# Design review: a minibinder for a DUF4258 domain-containing protein

The binder covers a surface of a DUF4258 domain-containing protein where helix, strand and loops meet. The surface is mostly polar and rich in arginine and lysine, with a few acidic and hydrophobic side chains among them.

Target sequence: MNHTPIPPNLLNDAYNRIGGLPFKHRGIMINRELIKATMEILNAESNKSLPQNHRNVVWENTPDGLDKRIKESLNTDQRRANIISDVLEEAGIVEIIQVINPKTGRTVKGTKLLQEWTW

Starting minibinder, 67 residues: QSMEKRRQFIINAIYDALNGEEPVVPNTVEGRLFFELYEELKGTGLSDKQIMDRIDKELDAYEAAQQ

The predicted pose of the binder on its target:
Amino acid sequence: MNHTPIPPNLLNDAYNRIGGLPFKHRGIMINRELIKATMEILNAESNKSLPQNHRNVVWENTPDGLDKRIKESLNTDQRRANIISDVLEEAGIVEIIQVINPKTGRTVKGTKLLQEWTW
Amino acid sequence: QSMEKRRQFIINAIYDALNGEEPVVPNTVEGRLFFELYEELKGTGLSDKQIMDRIDKELDAYEAAQQ
């Protein structure tokens, strides 16, 4: 697991690529803290990706994924993974991928940090 | 419930539907209205982003009309 903090110059490049921070999108505040947390969470994975898994019923049964990790990192109960992923995709920082749930065989959305944005 | 929270329930239902998951459509007039709008928009060739942008715009107008 790569816990190295995002290099400041790379983080600033991401902020500038997105532009206009902070702003609301789909009712969610898109700010520097959310961007940093999302990129660091994804980069920590060996494959630089996580399923979004923003749908949950109770905390005890919430599946691991980008949404759970963002909630834990920012101490919030609000869905953000799908929305921040769309913002980062528009900016060219991530790609939206298809992940197969091994228990059900169903395709679910995942988010992958693009190679040029990894460290 | 606040209008902001009711809006989030509608947005979440539409996102779930776009992702191929069973949506939980709010059992309200606005829930049915906006999910039906989503279904109409899906048939028009708009991208997911265009659909969501249009839903946001129409929700803004709906909320303004409730004042």

All structures and binding outcomes here are computed by a prediction model, and none is measured. Each step makes one or more swaps in the parent sequence, the best binder so far, and is compared with it. The starting design has no reliable placement on the target.

## 1. E22Q

E22Q leaves predicted binding about the same. The swap removes a negative charge from a binder loop, but neither version settles on the target, so there are no contacts to compare. It is not kept.

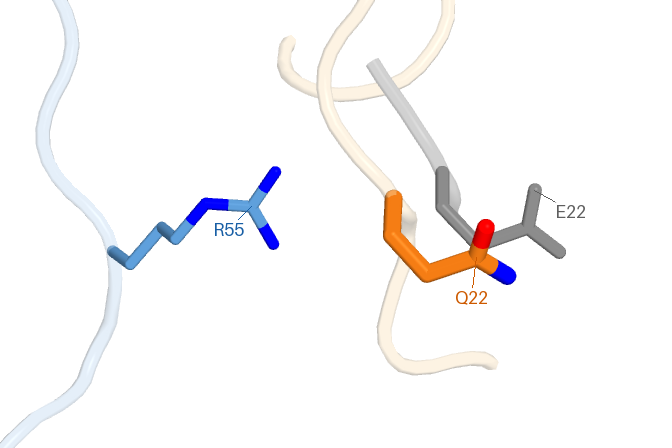
E22Q near target Arg55, with the old side chain gray, the new one orange and target residues blue. Each close-up shows one of several predicted models, with close polar atoms joined by dashes; the discussion ignores those that don't recur across predictions.

## 2. N12D + D16I + M52E + D53N

With N12D + D16I + M52E + D53N, predicted binding is essentially unchanged. These swaps rearrange charge and hydrophobicity on binder helices 1 and 3, yet the placement remains uncertain. The parent sequence stays.

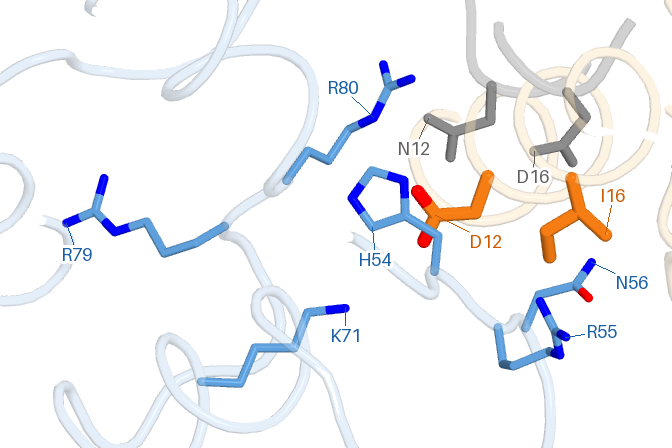
N12D and D16I with target His54, Arg55, Arg79 and Arg80.

## 3. D16Q

The predicted effect of D16Q is negative, and it is dropped. Losing an acid from helix 1 could be unhelpful against a basic surface, but step 2 also replaced Asp16 without a net penalty. With neither version reliably docked, the cause is unclear.

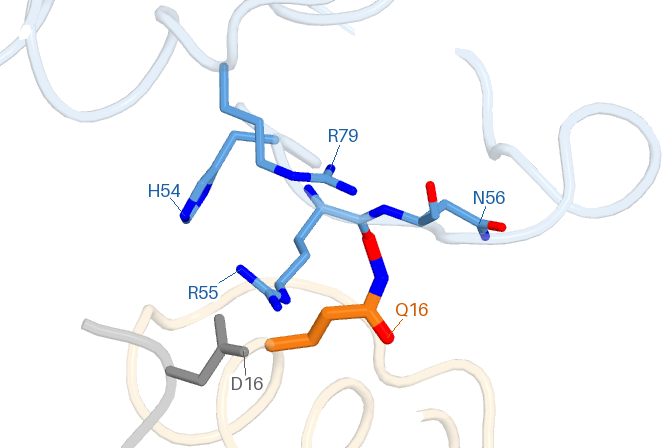
D16Q with target His54, Arg55, Asn56 and Arg79.

## 4. Q8E + F9Q + N19S + N27D

For Q8E + F9Q + N19S + N27D, predicted binding is greatly improved, and all four swaps enter the parent sequence. The binder now has a defined placement. On helix 1, Glu8 packs against target Ile28 and forms a salt bridge with target Arg80, while Ser19 grazes target Gln52, Asn82, Val108 and Lys109. Binder Gln9 and the loop residue Asp27 make no consistent contact. The new charge pair is a plausible contributor, though this step cannot divide the credit.

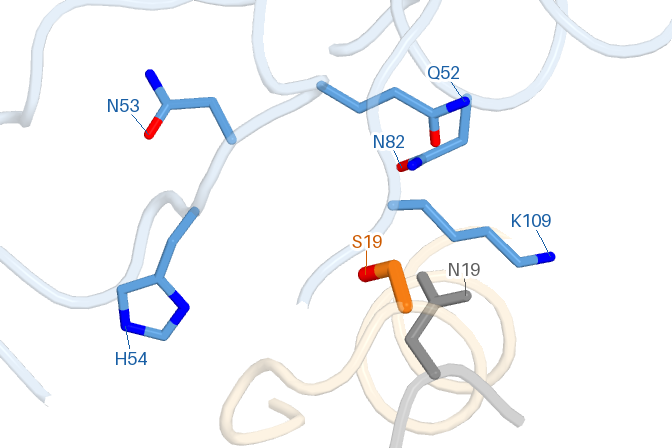
N19S with target Gln52, Asn53, His54, Asn82 and Lys109.

## 5. E4M

E4M gives weaker predicted binding and is set aside. Glu4, early in helix 1, forms a salt bridge with target Lys24, whereas methionine only brushes that lysine. The position appears to need the charge, which a hydrophobic chain of similar length cannot supply.

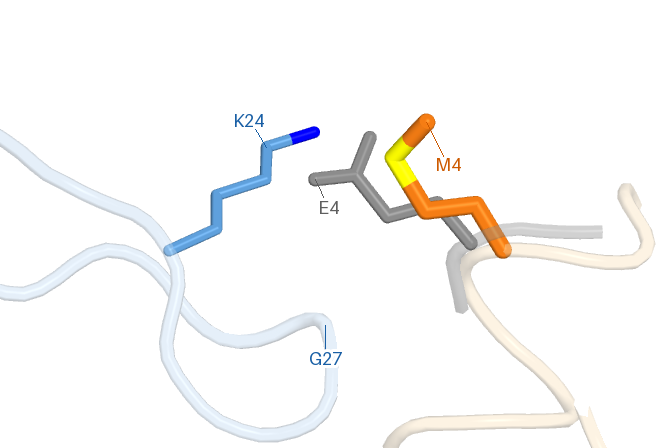
E4M with target Lys24 and Gly27.

## 6. E21D + E22D + D48K + M52R

E21D + E22D + D48K + M52R is predicted to destabilize the complex severely, and it is discarded. No reliable placement survives. In the parent sequence, loop residue Glu21 lightly touches target Asn53, His54, Asn101 and Val108, and Glu22 has a backbone hydrogen bond to target Asn56. On helix 3, Asp48 pairs with target Lys109 and Met52 rests against target Arg26. Both helix swaps put a positive charge beside another, so repulsion is a likely factor, although the shortened loop acids may also matter.

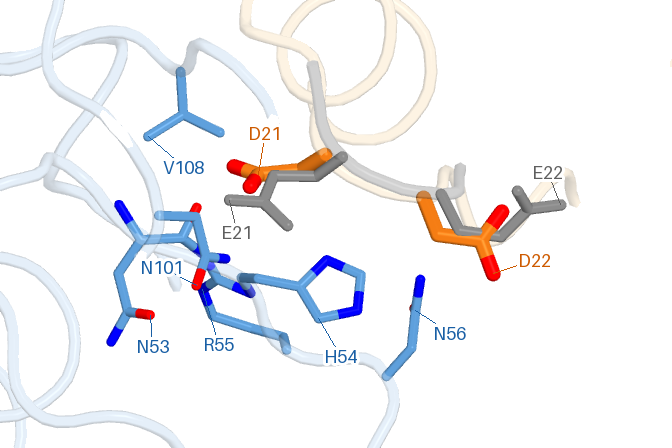
E21D and E22D, laid onto the earlier design's pose, with target Asn53, His54, Asn56 and Asn101.

## 7. V24Y

Predicted binding is stronger with V24Y, which joins the parent sequence. Val24, in the binder loop, packs against target Asn56, but Tyr24 has no persistent target contact, so its own contacts do not explain the gain. The effect may be indirect, perhaps through the shape of the loop.

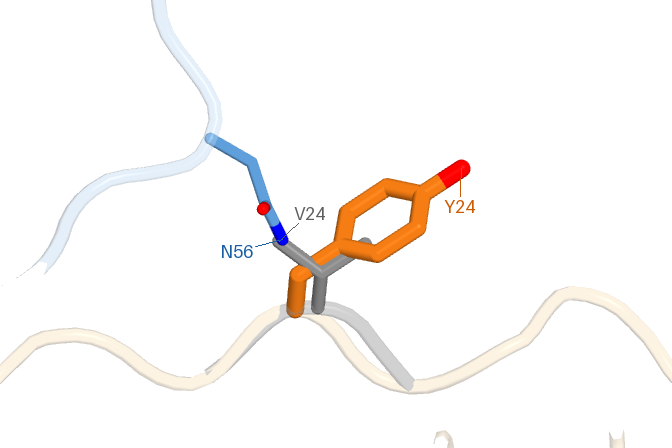
V24Y with target Asn56.

## 8. S19W

S19W has a strongly negative predicted effect and is rejected. In the parent sequence, Ser19 lies against target Lys109, and their backbones share a hydrogen bond. With tryptophan, the binder loses its defined placement. Backbone pairing requires a close approach, and the large ring probably prevents it.

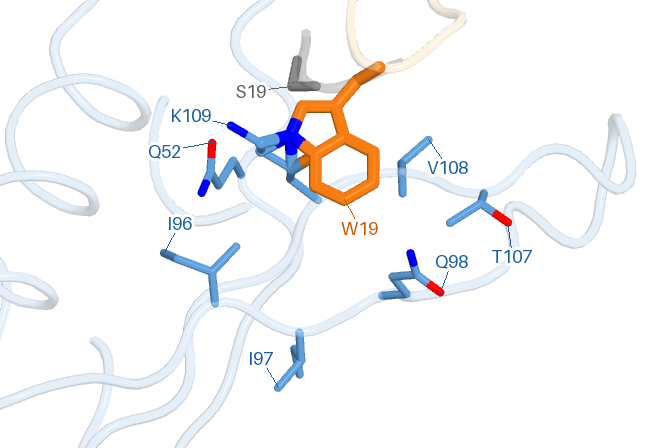
S19W with target Gln52, Thr107, Val108 and Lys109.

## 9. Y15D + E21I + K49A + D56P

The Y15D + E21I + K49A + D56P variant is far inferior by the score and is not retained. Its placement is unresolved. Binder Tyr15 normally hydrogen-bonds to target Arg26 and Asp86 and packs against target Asn82, Ile83 and Asp86; aspartate lacks that reach and brings like charge toward Asp86. Isoleucine cannot reproduce Glu21's hydrogen bond to target Asn101. Binder Lys49 only skims target Arg26 and Glu90, while Asp56 leans on that arginine, and proline there may distort helix 3. Several of these changes could be responsible.

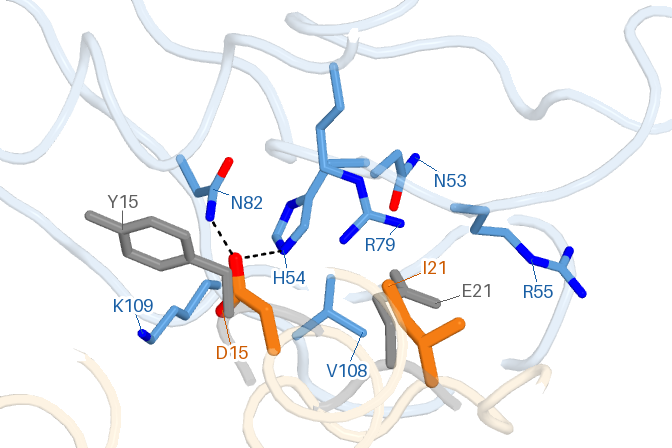
Y15D and E21I with target Asn53, His54, Asn82 and Lys109.

## 10. E8Q + S19N + Y24V + G43D

Predicted binding is sharply reduced by E8Q + S19N + Y24V + G43D, so the parent sequence stands. Three swaps restore starting residues, and the placement becomes uncertain again. Gln8 cannot form the salt bridge with target Arg80, and Asn19 may crowd the backbone pairing with target Lys109. Neither Tyr24 nor Gly43, in helix 2, has a regular target contact to lose. The remaining Gln9 and Asp27 are not enough to anchor this variant.

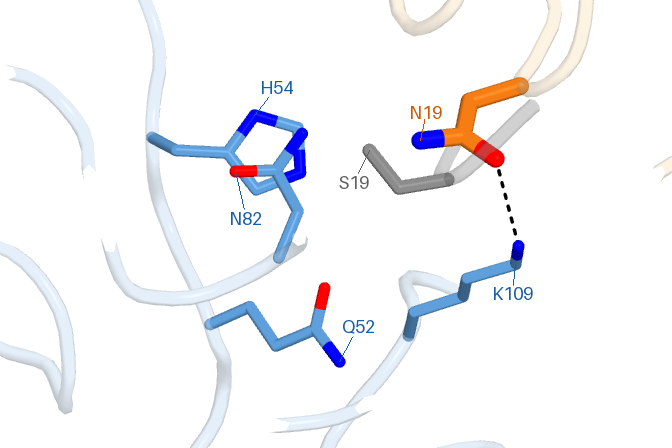
S19N with target Gln52, His54, Asn82 and Lys109.

## 11. E8L

E8L makes predicted binding much weaker and is not adopted. Leucine still packs against target Ile28 but gives up the salt bridge with target Arg80. Elsewhere, binder Arg7 loses its hydrogen bond to the target Arg26 backbone, Ile11 leaves target Ile28, and Ser19 loses its backbone bond to target Lys109. A new bond from binder Asn12 to the target Arg79 backbone and packing of Tyr15 on target Arg26 do not compensate. This single swap suggests that Glu8's charge helps align the whole helix.

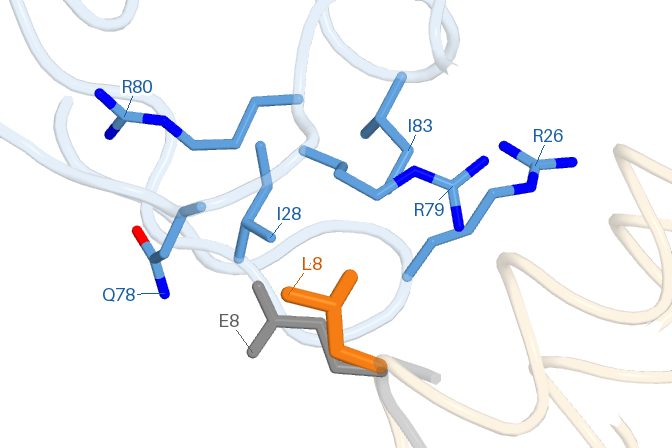
E8L with target Arg26, Ile28, Arg79 and Arg80.

## 12. E8Y + D16Y + G20Y + E21D

The predicted effect of E8Y + D16Y + G20Y + E21D is strongly negative, and none is kept. Tyr8 packs against target Ile28 and Gln78 and bonds to the target Arg79 backbone. Tyr16 engages target His54 and Arg55, and Tyr20 hydrogen-bonds to target Asn53 and packs against nearby residues. However, the salt bridges from Glu8 to target Arg80 and from Asp16 to target Arg79 are gone, as is Gly20's backbone bond to target Arg106. The shorter Asp21 loses hold of target Asn53 and Asn101. Added aromatic contact apparently cannot replace these polar pairings.

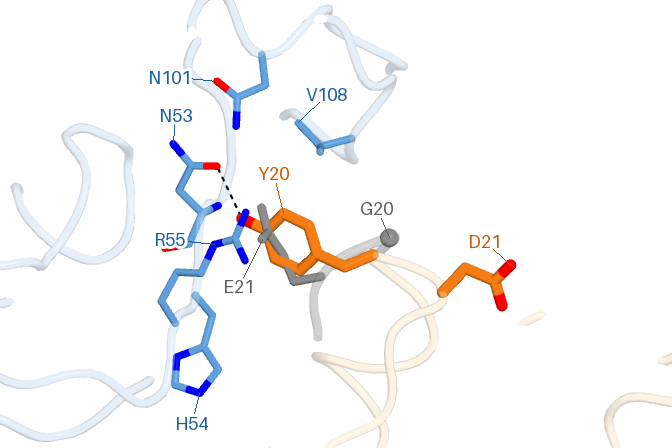
G20Y and E21D with target Asn53, His54, Arg55, Asn101 and Val108.

## 13. R7N + N12Y + Y15I + D53N

R7N + N12Y + Y15I + D53N greatly reduces predicted binding and is left behind. The model finds no dependable placement. Three of the replaced residues engage target Arg26: Arg7 bonds to its backbone, Tyr15 hydrogen-bonds to it, and Asp53 forms a salt bridge. Shortening the first, removing the second's hydroxyl and neutralizing the third may together undo this anchor. Tyrosine also adds bulk where binder Asn12 meets target Arg79.

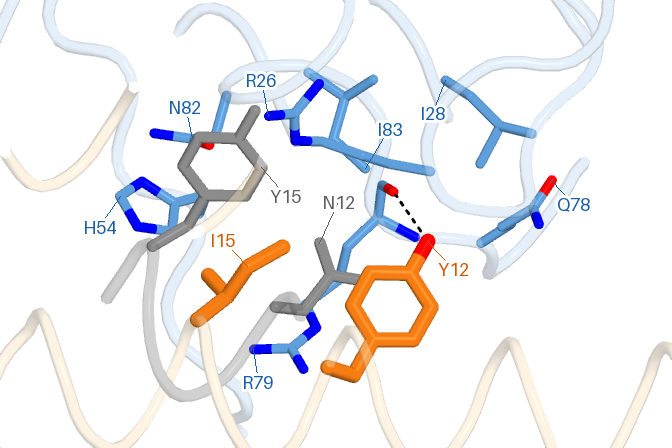
N12Y and Y15I with target Arg26, Arg79, Asn82 and Ile83.

## 14. R7E + N12D + D48L + D53N

With R7E + N12D + D48L + D53N, predicted binding is far weaker, and the parent sequence is retained. The binder no longer docks consistently. Glu7 cannot donate a side-chain hydrogen bond to the target Arg26 backbone, and helix 3 gives up the acids that pair with target Lys109 and Arg26. Asp12 might suit the neighboring target Arg79, but any benefit is hidden in this combination.

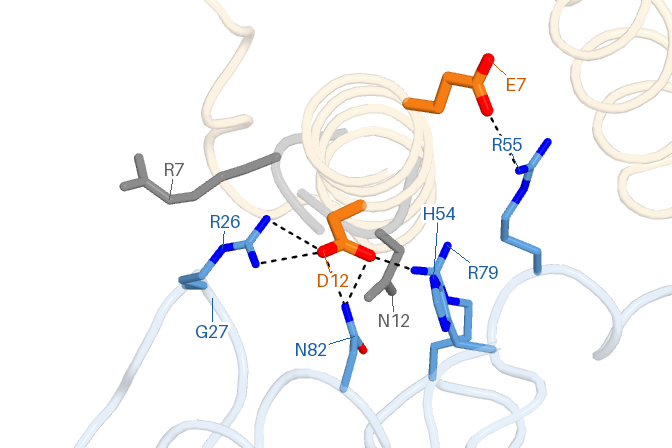
R7E and N12D with target Arg26, Gly27 and Arg79.

## 15. D48N

D48N is predicted to destabilize the complex greatly and is not carried forward. Asparagine nearly matches aspartate in size and shape but cannot form the salt bridge with target Lys109, and the defined placement disappears. This points to the charge itself, consistent with the poor results of variants carrying Lys48 or Leu48.

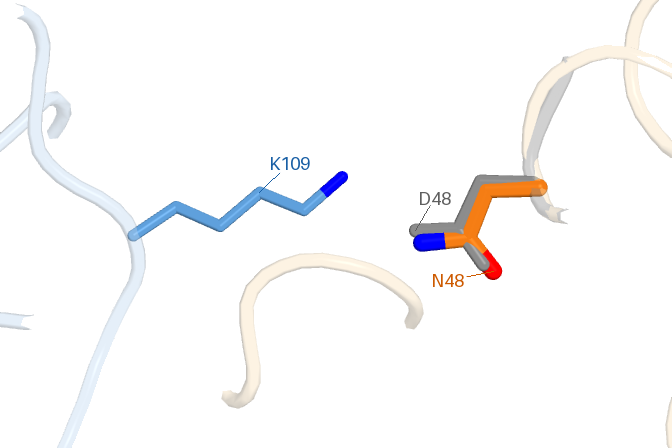
D48N, laid onto the earlier design's pose, with target Lys109.

## 16. Y15F + D16E + L18N + D48L

Y15F + D16E + L18N + D48L is much inferior by the score and is dropped. It has no settled placement. Phe15 lacks the hydroxyl that bonds to target Arg26 and Asp86, Glu16 lengthens the acid facing target Arg79, and Asn18 replaces a leucine that just reaches target Lys109. Leu48 removes the charge implicated in step 15, which could account for the loss alone, so the other swaps cannot be judged separately.

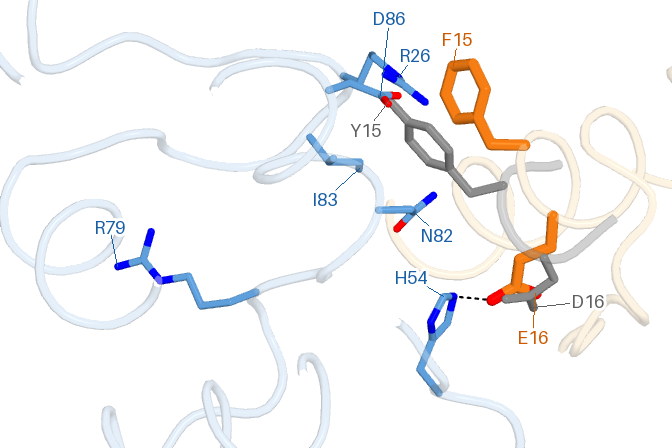
Y15F and D16E with target Arg26, Arg79, Asn82, Ile83 and Asp86.

## What this target wants from a binder

The best design comes from step 7 and carries Q8E + F9Q + N19S + V24Y + N27D. Its predicted binding is far stronger than the starting design's, and its interface is modelled with confidence.

Best sequence: QSMEKRREQIINAIYDALSGEEPYVPDTVEGRLFFELYEELKGTGLSDKQIMDRIDKELDAYEAAQQ

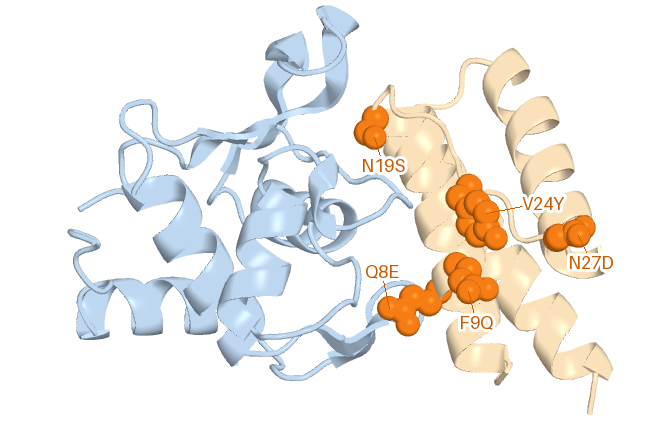
The whole complex, with the target pale blue, the binder pale orange and side chains that differ from the start as orange spheres.

The predictions favor acids placed against the target's basic residues. Single swaps support binder Glu4, Glu8 and Asp48, which pair with target Lys24, Arg80 and Lys109, respectively. They also favor serine over a bulky ring at binder position 19, and tyrosine over valine at 24, although the latter has no direct explanation.

Other features rest on the modelled contacts and combined swaps. Binder Asp16 and Asp53 pair with target Arg79 and Arg26, and Tyr15 supplies both a ring for packing and a hydroxyl for target Arg26 and Asp86. Binder Arg7, Met52 and Asp56 also engage that arginine, Ile11 covers target Ile28, and Asn12 rests on target Arg79. In the binder loop, Gly20 and Glu21 bond to target Arg106 and Asn101.

The predictions argue against neutralizing or reversing the paired acids, crowding position 19, or trading salt bridges for hydrophobic and aromatic contact.